The surface this nanobody covered on its target, a molybdopterin-guanine dinucleotide biosynthesis protein B (MobB) domain-containing protein from Aminobacterium, combined exposed helix faces with neighbouring loops. Leucines and a tyrosine lay there among many charged side chains. All structures and binding effects described here were computed, and would need experiments to confirm them.

Target sequence: MAFVFSVAGLKNSGKTSLCTALIPHLKKEGLKILYIKHTHERIIPSSNTDTGKMLELKVPTVFWGEEGVRIESAKILSLSDFQYKMSYDFDLFLLEGGKELPCPKVWLGSPETCPTFVHGVVAYYNANPQGEDDKGEKDVFFKPGEELLLAKRIAYLCRQSQRGGVSLWVDGQAVPLNAFVSDFLAGGIKGMLSALKKIEHLDKDIDIHISIEKRE

Starting nanobody: QVQLVESGGGLVQAGGSLRLSCAASGSIFTILVGGWYRQAPGKERELVAAIDDNGNTEYADSVKGRFTISRDNAKNTVYLQMNSLKPEDTAVYYCNFEVLEYGGGREELYRYWGKGTPVTVSS

Co-folded model of the target and the binder:
């Protein structure tokens, strides 16, 4: 399951610049990264474009060209939806914004500028702390130019989140599992699969999808 | 539980060279990032150079081409080779390590600072 890490802060705090500086370092860690910009602003193209016209009709749209692909949808997705649909291809979702979302984050600014509804802050960037006092706290501070250090911390957190276990999703929603339930499911599923002669590589990541027919 | 010891500072004439060393000792650990910072009187502490466990490096613009950071993992030591020194390089130099410590079936990230080693570059 892809690890989600947010670069959060107030408007014009430098979130995009920090993401741009982090990405090269995170790639050097061997991470496959999806960049996600979270915004409350309108993002749907003008209706006078071909794809804008299709999106007005509420049809997901693909612009397929030789240089690449642009995928557009007016469908609202949750963070869990992104994780469910895209984790297979990526190790890390680098999220710009989303200060209200329940994920680990770096806050751009001092702890005092961080609203009380923001949770999951593991580090601060471009804060102005008093030098000696910040050493005695559990919070971690980074200055501009220290993006290598912050990237190493993000990569560490990403790897720690991916140390074994089971991810369970029901109807696109993540189901929290404690260590006992996770081990029980992993052992049970691997035990059942190991009884089948045509299945190999049970030491690799295993993905299982079960489609349930609609009731009625 | 990890201690850092800096060495190699001192007085040098402009254009000269110095080599700083920072050795880490203590519990079982891995140095994830080794860095050198400096602080001149009346100024804020600034990052000079950093090297990670894969050998990737970062340098402050003011020292690029003159300073080289390196590490010896067998000795848990990070070095800063300072060439073509200028009076502006005069500062107290601090090493800072970001360390993974292992104990009690856990690994945790810590930051450790050295006590500092003075470097004076005379004109």
């Amino acid at each position: 399951m892809a690890f989600v890490f947010s670069v959060a802060g107030l408007k014009n705090s430098g979130k995009t610049s920090l993401c741009t500086a982090l990405i090269p370092h995170l790639k050097k860690e061997g991470l496959k990264i999806l960049y996600i910009k979270h915004t409350h602003e309108r993002i749907i193209p003008s209706s006078n474009t071909d794809t804008g016209k299709m999106l007005e009709l509420k049809v997901p749209t693909v612009f397929w060209g030789e240089e690449g692909v642009r995928i557009e949808s007016a469908k609202i997705l949750s963070l869990s939806d992104f994780q469910y649909k895209m984790s297979y291809d990526f190790d890390l979702f680098l999220l710009e914004g989303g200060k209200e979302l329940p994920c680990p984050k770096v806050w751009l600014g001092s702890p005092e500028t961080c609203p009380t509804f923001v949770h999951g802050v593991v580090a601060y960037y471009n804060a102005n702390p008093q030098g000696e006092d910040d050493k005695g706290e559990k919070d971690v501070f980074f200055k501009p130019g220290e993006e290598l250090l912050l990237a190493k911390r993000i990569a560490y957190l990403c790897r720690q989140s991916q140390r074994g276990g089971v991810s369970l999703w029901v109807d696109g929603q993540a189901v929290p599992l404690n260590a006992f339930v996770s081990d029980f499911l992993a052992g049970g599923i691997k035990g059942m699969l190991s009884a089948l002669k045509k299945i190999e590589h049970l030491d690799k990541d295993i993905d299982i999808h079960i489609s349930i027919e609609k009731r009625e | 539980q990890v201690q850092l010891v800096e060495s190699g500072g001192g007085l040098v004439q402009a254009g000269g060279s110095l080599r700083l060393s920072c050795a880490a000792s203590g519990s079982i650990f891995t140095i994830l990032v080794g860095g050198w910072y400096r602080q001149a009187p009346g100024k804020e502490r600034e990052l000079v150079a950093a090297i990670d466990d894969n050998g990737n490096t970062e340098y402050a613009d003011s020292v690029k081409g003159r300073f080289t950071i390196s590490r010896d993992n067998a000795k848990n030591t990070v070095y800063l080779q300072m060439n073509s020194l200028k009076p502006e390089d005069t500062a107290v130099y601090y090493c800072n390590f970001e360390v993974l410590e292992y104990g009690g079936g856990r690994e945790e990230l810590y930051r450790y600072w050295g006590k500092g080693t003075p470097v004076t570059v005379s004109s």

Residues are numbered sequentially along each chain, without an antibody numbering scheme. At the start, the binder's CDR1 and CDR2 met the target's helices around L148, L149 and K152, while CDR3 lay along R153 and Y156 and reached an adjacent loop. Each step changed the best design so far, called the parent sequence.

## Step 1: Y112R

Y112R, in CDR3, raised predicted affinity and was kept. Neither side chain touched the target consistently, although the binder's E98 gained contact with target L149. The contacts left the benefit largely unexplained.

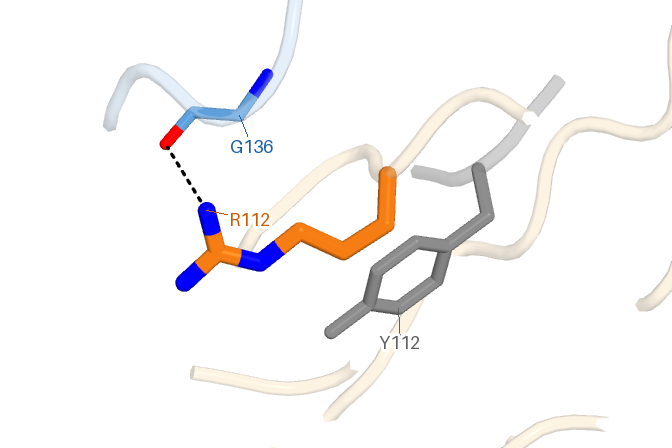
Y112R near target G136, with the old side chain gray, the new one orange and target residues blue. These views use one predicted model apiece and draw its polar contacts as dashes; the text counts only contacts that most of the models share.

## Step 2: N96H/Y110L

With N96H/Y110L in CDR3, predicted affinity rose again, and both changes were carried forward. Position 96 only grazed target L149 before and after, while leucine at 110 traded tyrosine's contact with target G136 and E137 for E137 and K138. The binder's R111 lost a salt bridge to E146 but gained a backbone hydrogen bond with E137. Closer pairing with this loop may have helped, though neither change was tested alone.

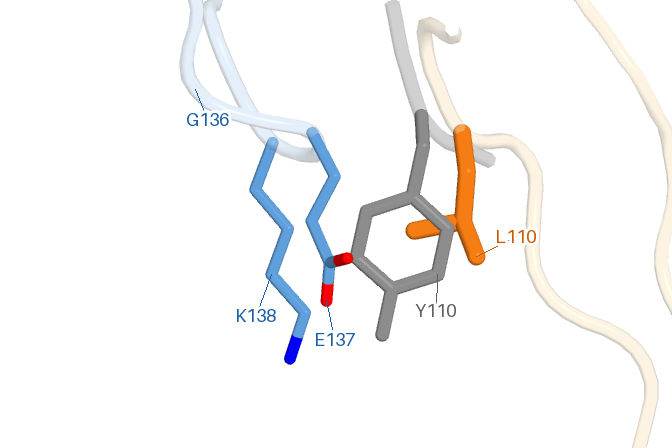
Y110L beside target G136, E137 and K138.

## Step 3: V33P/D53G

V33P/D53G gave much lower predicted affinity, with no reliable binding pose. In CDR1, V33 had rested against target L148, L149 and K152; in CDR2, D53 had formed a salt bridge with K152. Proline restricts the backbone and glycine removes the charge, so either could have been responsible.

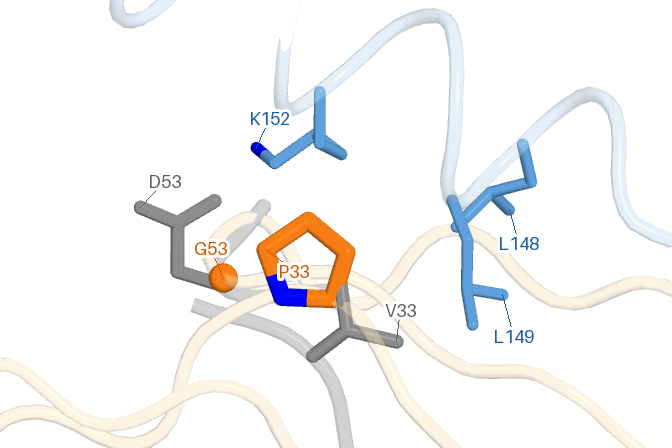
V33P/D53G laid onto the parent's pose, with target L148, L149 and K152.

## Step 4: R112L

Predicted affinity fell with R112L. In the current parent sequence, the arginine formed a salt bridge with target E137, whereas leucine found no lasting partner. The binder's E108 also lost its bridge to K138. A positive charge seemed useful beside this acidic loop residue.

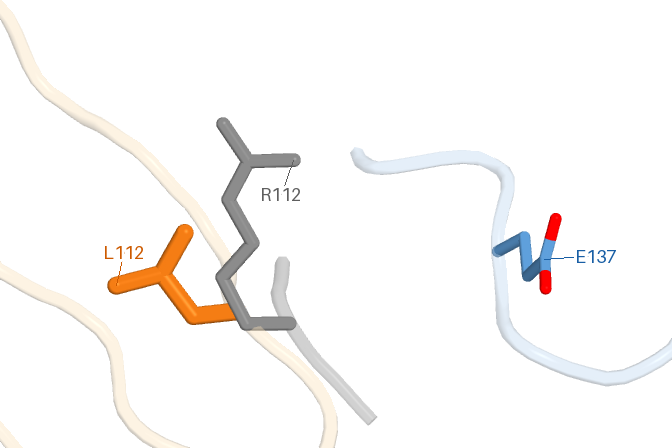
R112L next to target E137.

## Step 5: E98R

E98R, in CDR3, lowered predicted affinity sharply. Glutamate had touched target L149 and paired with R153. Arginine kept the L149 contact, reached F142 and paired with D139 instead. That new salt bridge may not have compensated for placing a positive charge near the target's K152 and R153.

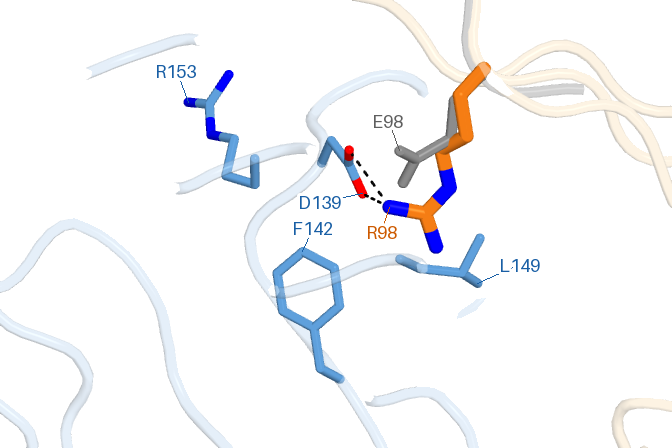
E98R among target D139, F142, L149 and R153.

## Step 6: L100M

The conservative CDR3 change L100M left predicted affinity far lower. Both side chains lay against target Y156, while the binder's E44 lost its salt bridge to K143 and R111 shifted partners. Branched leucine may fit the ring better than flexible methionine, but the contacts did not explain so large a drop.

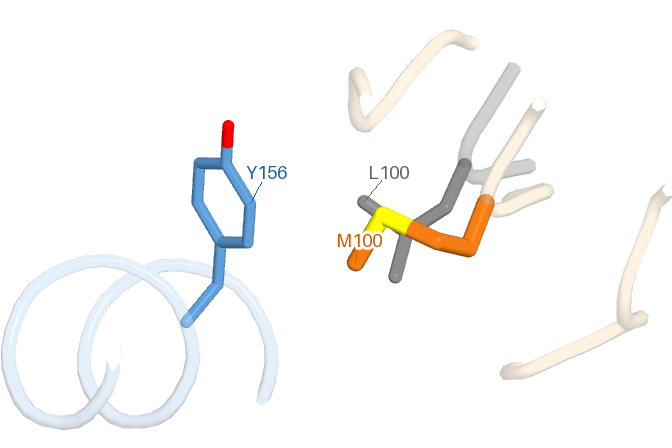
L100M against target Y156.

## Step 7: D53I/N54Q

Predicted affinity was much lower for D53I/N54Q in CDR2. Isoleucine gave up the salt bridge to target K152 and made no stable contact, while glutamine, like the asparagine before it, only brushed K28. The lost charge pair was a plausible cause, though it was not isolated.

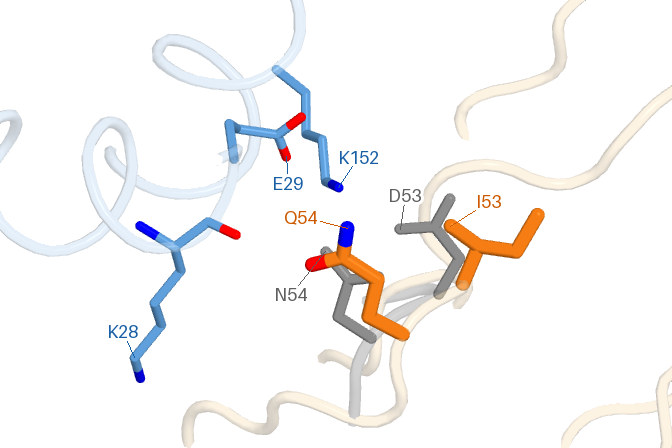
D53I/N54Q near target K28, E29 and K152.

## Step 8: E98Y/R111H

E98Y/R111H brought higher predicted affinity and became the parent sequence. Tyrosine gave up the R153 salt bridge but lay against target L149 and K152. Histidine kept the backbone bond with E137 and replaced a salt bridge to D139 with a hydrogen bond to its backbone. It also removed a positive charge near target R153. In CDR2, N54 and N56 gained hydrogen bonds to K28. Better packing and less repulsion could both have contributed.

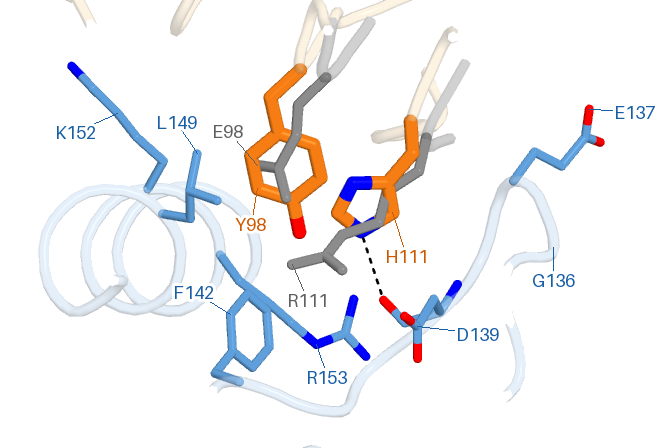
E98Y/R111H with target E137, D139, L149, K152 and R153.

## Step 9: A50L/R106S

A50L/R106S left predicted affinity about the same and was not kept. Leucine in CDR2 reached target L148 and L149, which alanine had not, while CDR3 position 106 had no steady partner either way. The added hydrophobic contact brought no net gain in this pairing.

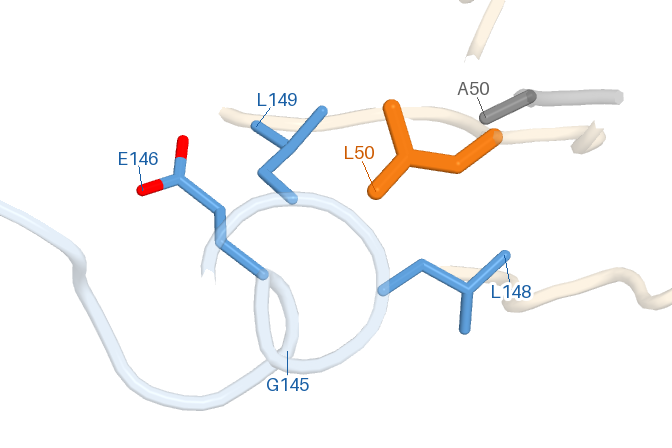
A50L beside target G145, E146, L148 and L149.

## Step 10: D52H/N56H

After D52H/N56H in CDR2, predicted affinity dropped steeply and the model could not place the binder with confidence. D52 had touched target L148 and formed a salt bridge with K152, and N56 had hydrogen-bonded to K28. Bulkier, mostly neutral rings probably suited these lysines less well.

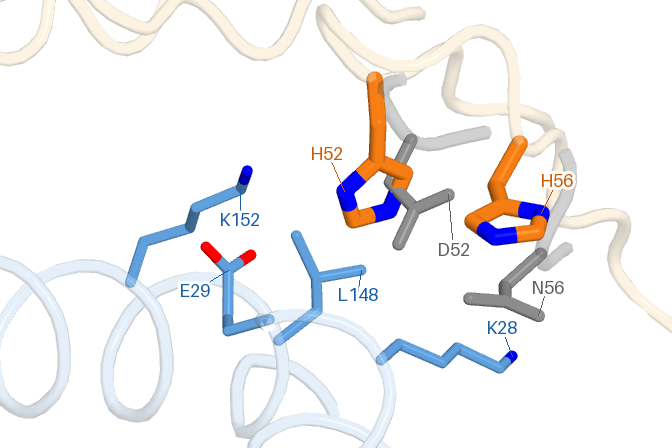
D52H/N56H near target K28, E29, L148 and K152.

## Step 11: V99L

V99L, in CDR3, reduced predicted affinity. Neither residue made a lasting target contact, yet the binder lost L32's contact with K152 and the hydrogen bonds from N56 to K28 and E107 to Y156. Valine may have supported the loop shape that positioned other residues.

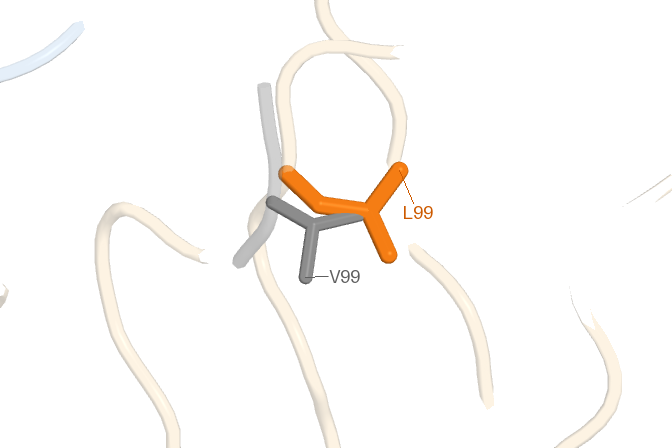
V99L, with no target residue close enough to draw.

## Step 12: L110H/R112Y

Predicted affinity was lower with L110H/R112Y. Histidine exchanged leucine's packing against target E137 and K138 for a hydrogen bond to D139, and tyrosine lost the E137 salt bridge. The backbone bond between binder H111 and E137 went too, suggesting a looser hold on the loop.

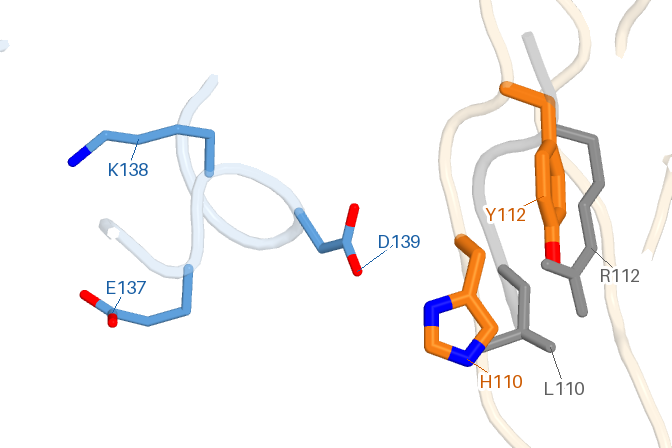
L110H/R112Y beside target E137, K138 and D139.

## Step 13: V33F/L109Q

V33F/L109Q produced far lower predicted affinity and no dependable pose. Phenylalanine may have crowded valine's place against target L148, L149 and K152. Alternatively, polar glutamine may have been a poor substitute for CDR3's L109 against R153 and Y156.

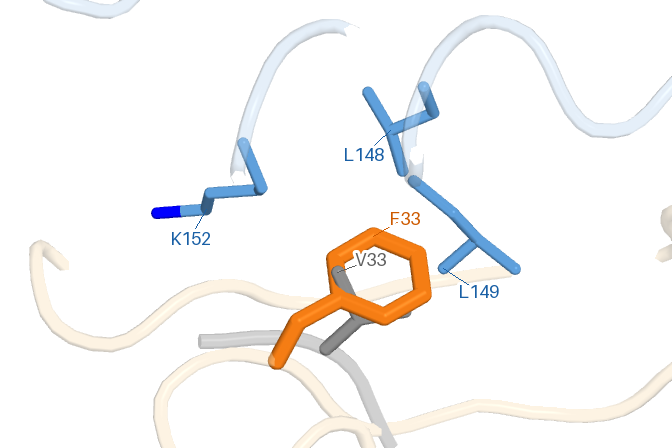
V33F against target L148, L149 and K152.

## Step 14: N54V/E108D

With N54V/E108D, predicted affinity fell a long way. The pose shifted, valine lost asparagine's hydrogen bond to the backbone of target K28, and aspartate lost glutamate's salt bridge to K138. Aspartate keeps the charge but is shorter, so reach may have mattered in CDR3.

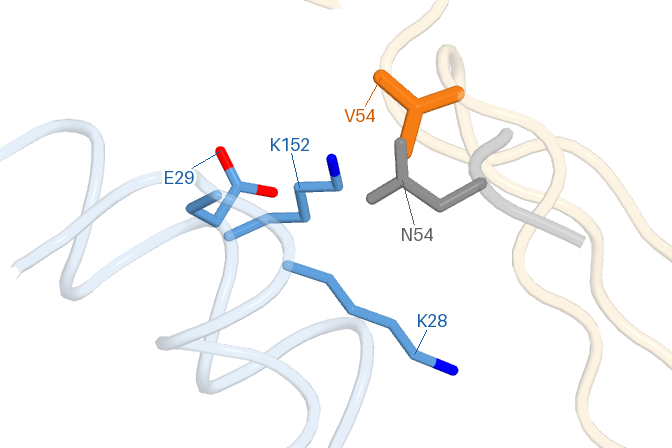
N54V near target K28, E29 and K152.

## Step 15: E108L

E108L lowered predicted affinity. The salt bridge to target K138 disappeared, and the binder's L110 lost contact with E137 and K138. This single change suggested that glutamate helped hold CDR3 against the loop.

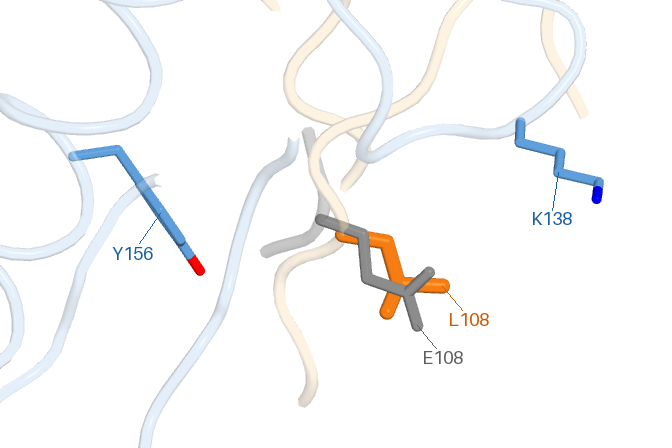
E108L with target K138 and Y156.

## Step 16: D53N/N54T

Predicted affinity was far lower for D53N/N54T. Asparagine at 53 reduced the salt bridge with target K152 to a hydrogen bond, and threonine lost the bond to K28's backbone. Removing a negative charge near target E29 apparently did not make up for these losses.

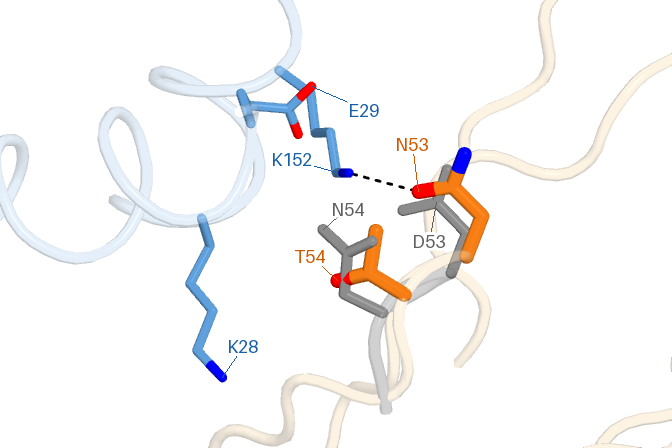
D53N/N54T near target K28, E29 and K152.

## Step 17: N54D/E107A

N54D/E107A caused a large fall in predicted affinity. Aspartate lost the K28 backbone bond and put a negative charge near target E29. In CDR3, alanine kept the backbone hydrogen bond to Y156 but lost the salt bridge to R163. Either could have been costly.

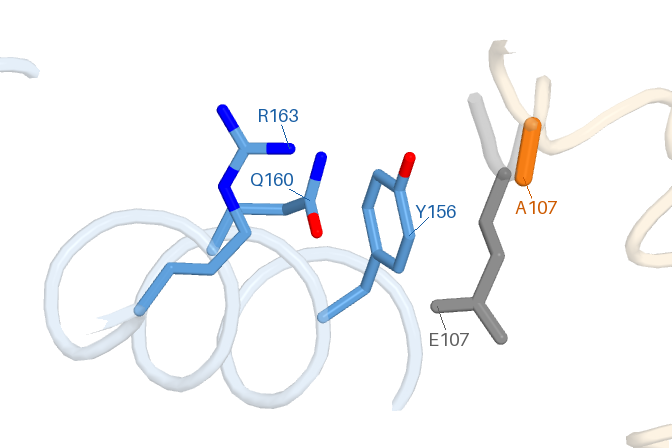
E107A beside target Y156, Q160 and R163.

## Step 18: E58T

Predicted affinity was essentially unchanged by E58T in CDR2, so the parent sequence stayed. Glutamate had rested against target L148, whereas threonine only grazed it and G145. The binder's R45 gained a backbone hydrogen bond to K143, possibly offsetting the loss.

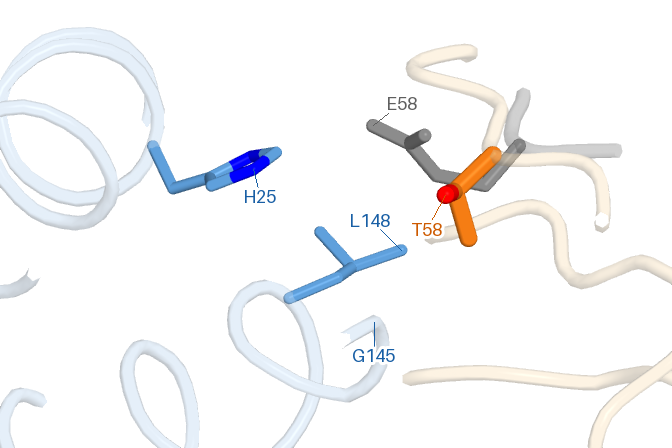
E58T near target H25, G145 and L148.

## What the predictions favor

The best design came from step 8 and carried N96H/E98Y/Y110L/R111H/Y112R, all in CDR3. Its predicted affinity was much higher than at the start, with a confidently modelled interface.

Final nanobody: QVQLVESGGGLVQAGGSLRLSCAASGSIFTILVGGWYRQAPGKERELVAAIDDNGNTEYADSVKGRFTISRDNAKNTVYLQMNSLKPEDTAVYYCHFYVLEYGGGREELLHRWGKGTPVTVSS

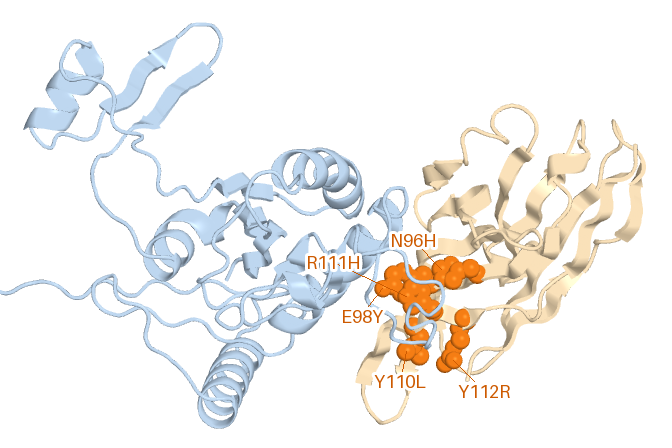
The final complex, with the target pale blue, the binder pale orange and the changed side chains as orange spheres.

On the target's helices, the predictions favored compact valine at binder position 33 and tyrosine at 98 against L149 and K152, with leucines at 100 and 109 against Y156. Around that packing, they favored aspartates at 52 and 53 for target K152, asparagines at 54 and 56 for K28, and glutamate at 107 for R163. Along the target's E137–D139 loop, the preferred binder residues were glutamate at 108, leucine at 110, histidine at 111 and arginine at 112. Many of these preferences came from paired changes, so their individual weights remained uncertain.

The predictions argued against arginine at binder position 98, proline or a large ring at 33, and removing the charged partners of target K152, K138 or E137. Even the mild changes V99L and L100M were unfavorable, whereas positions 50, 58 and 106 appeared more tolerant.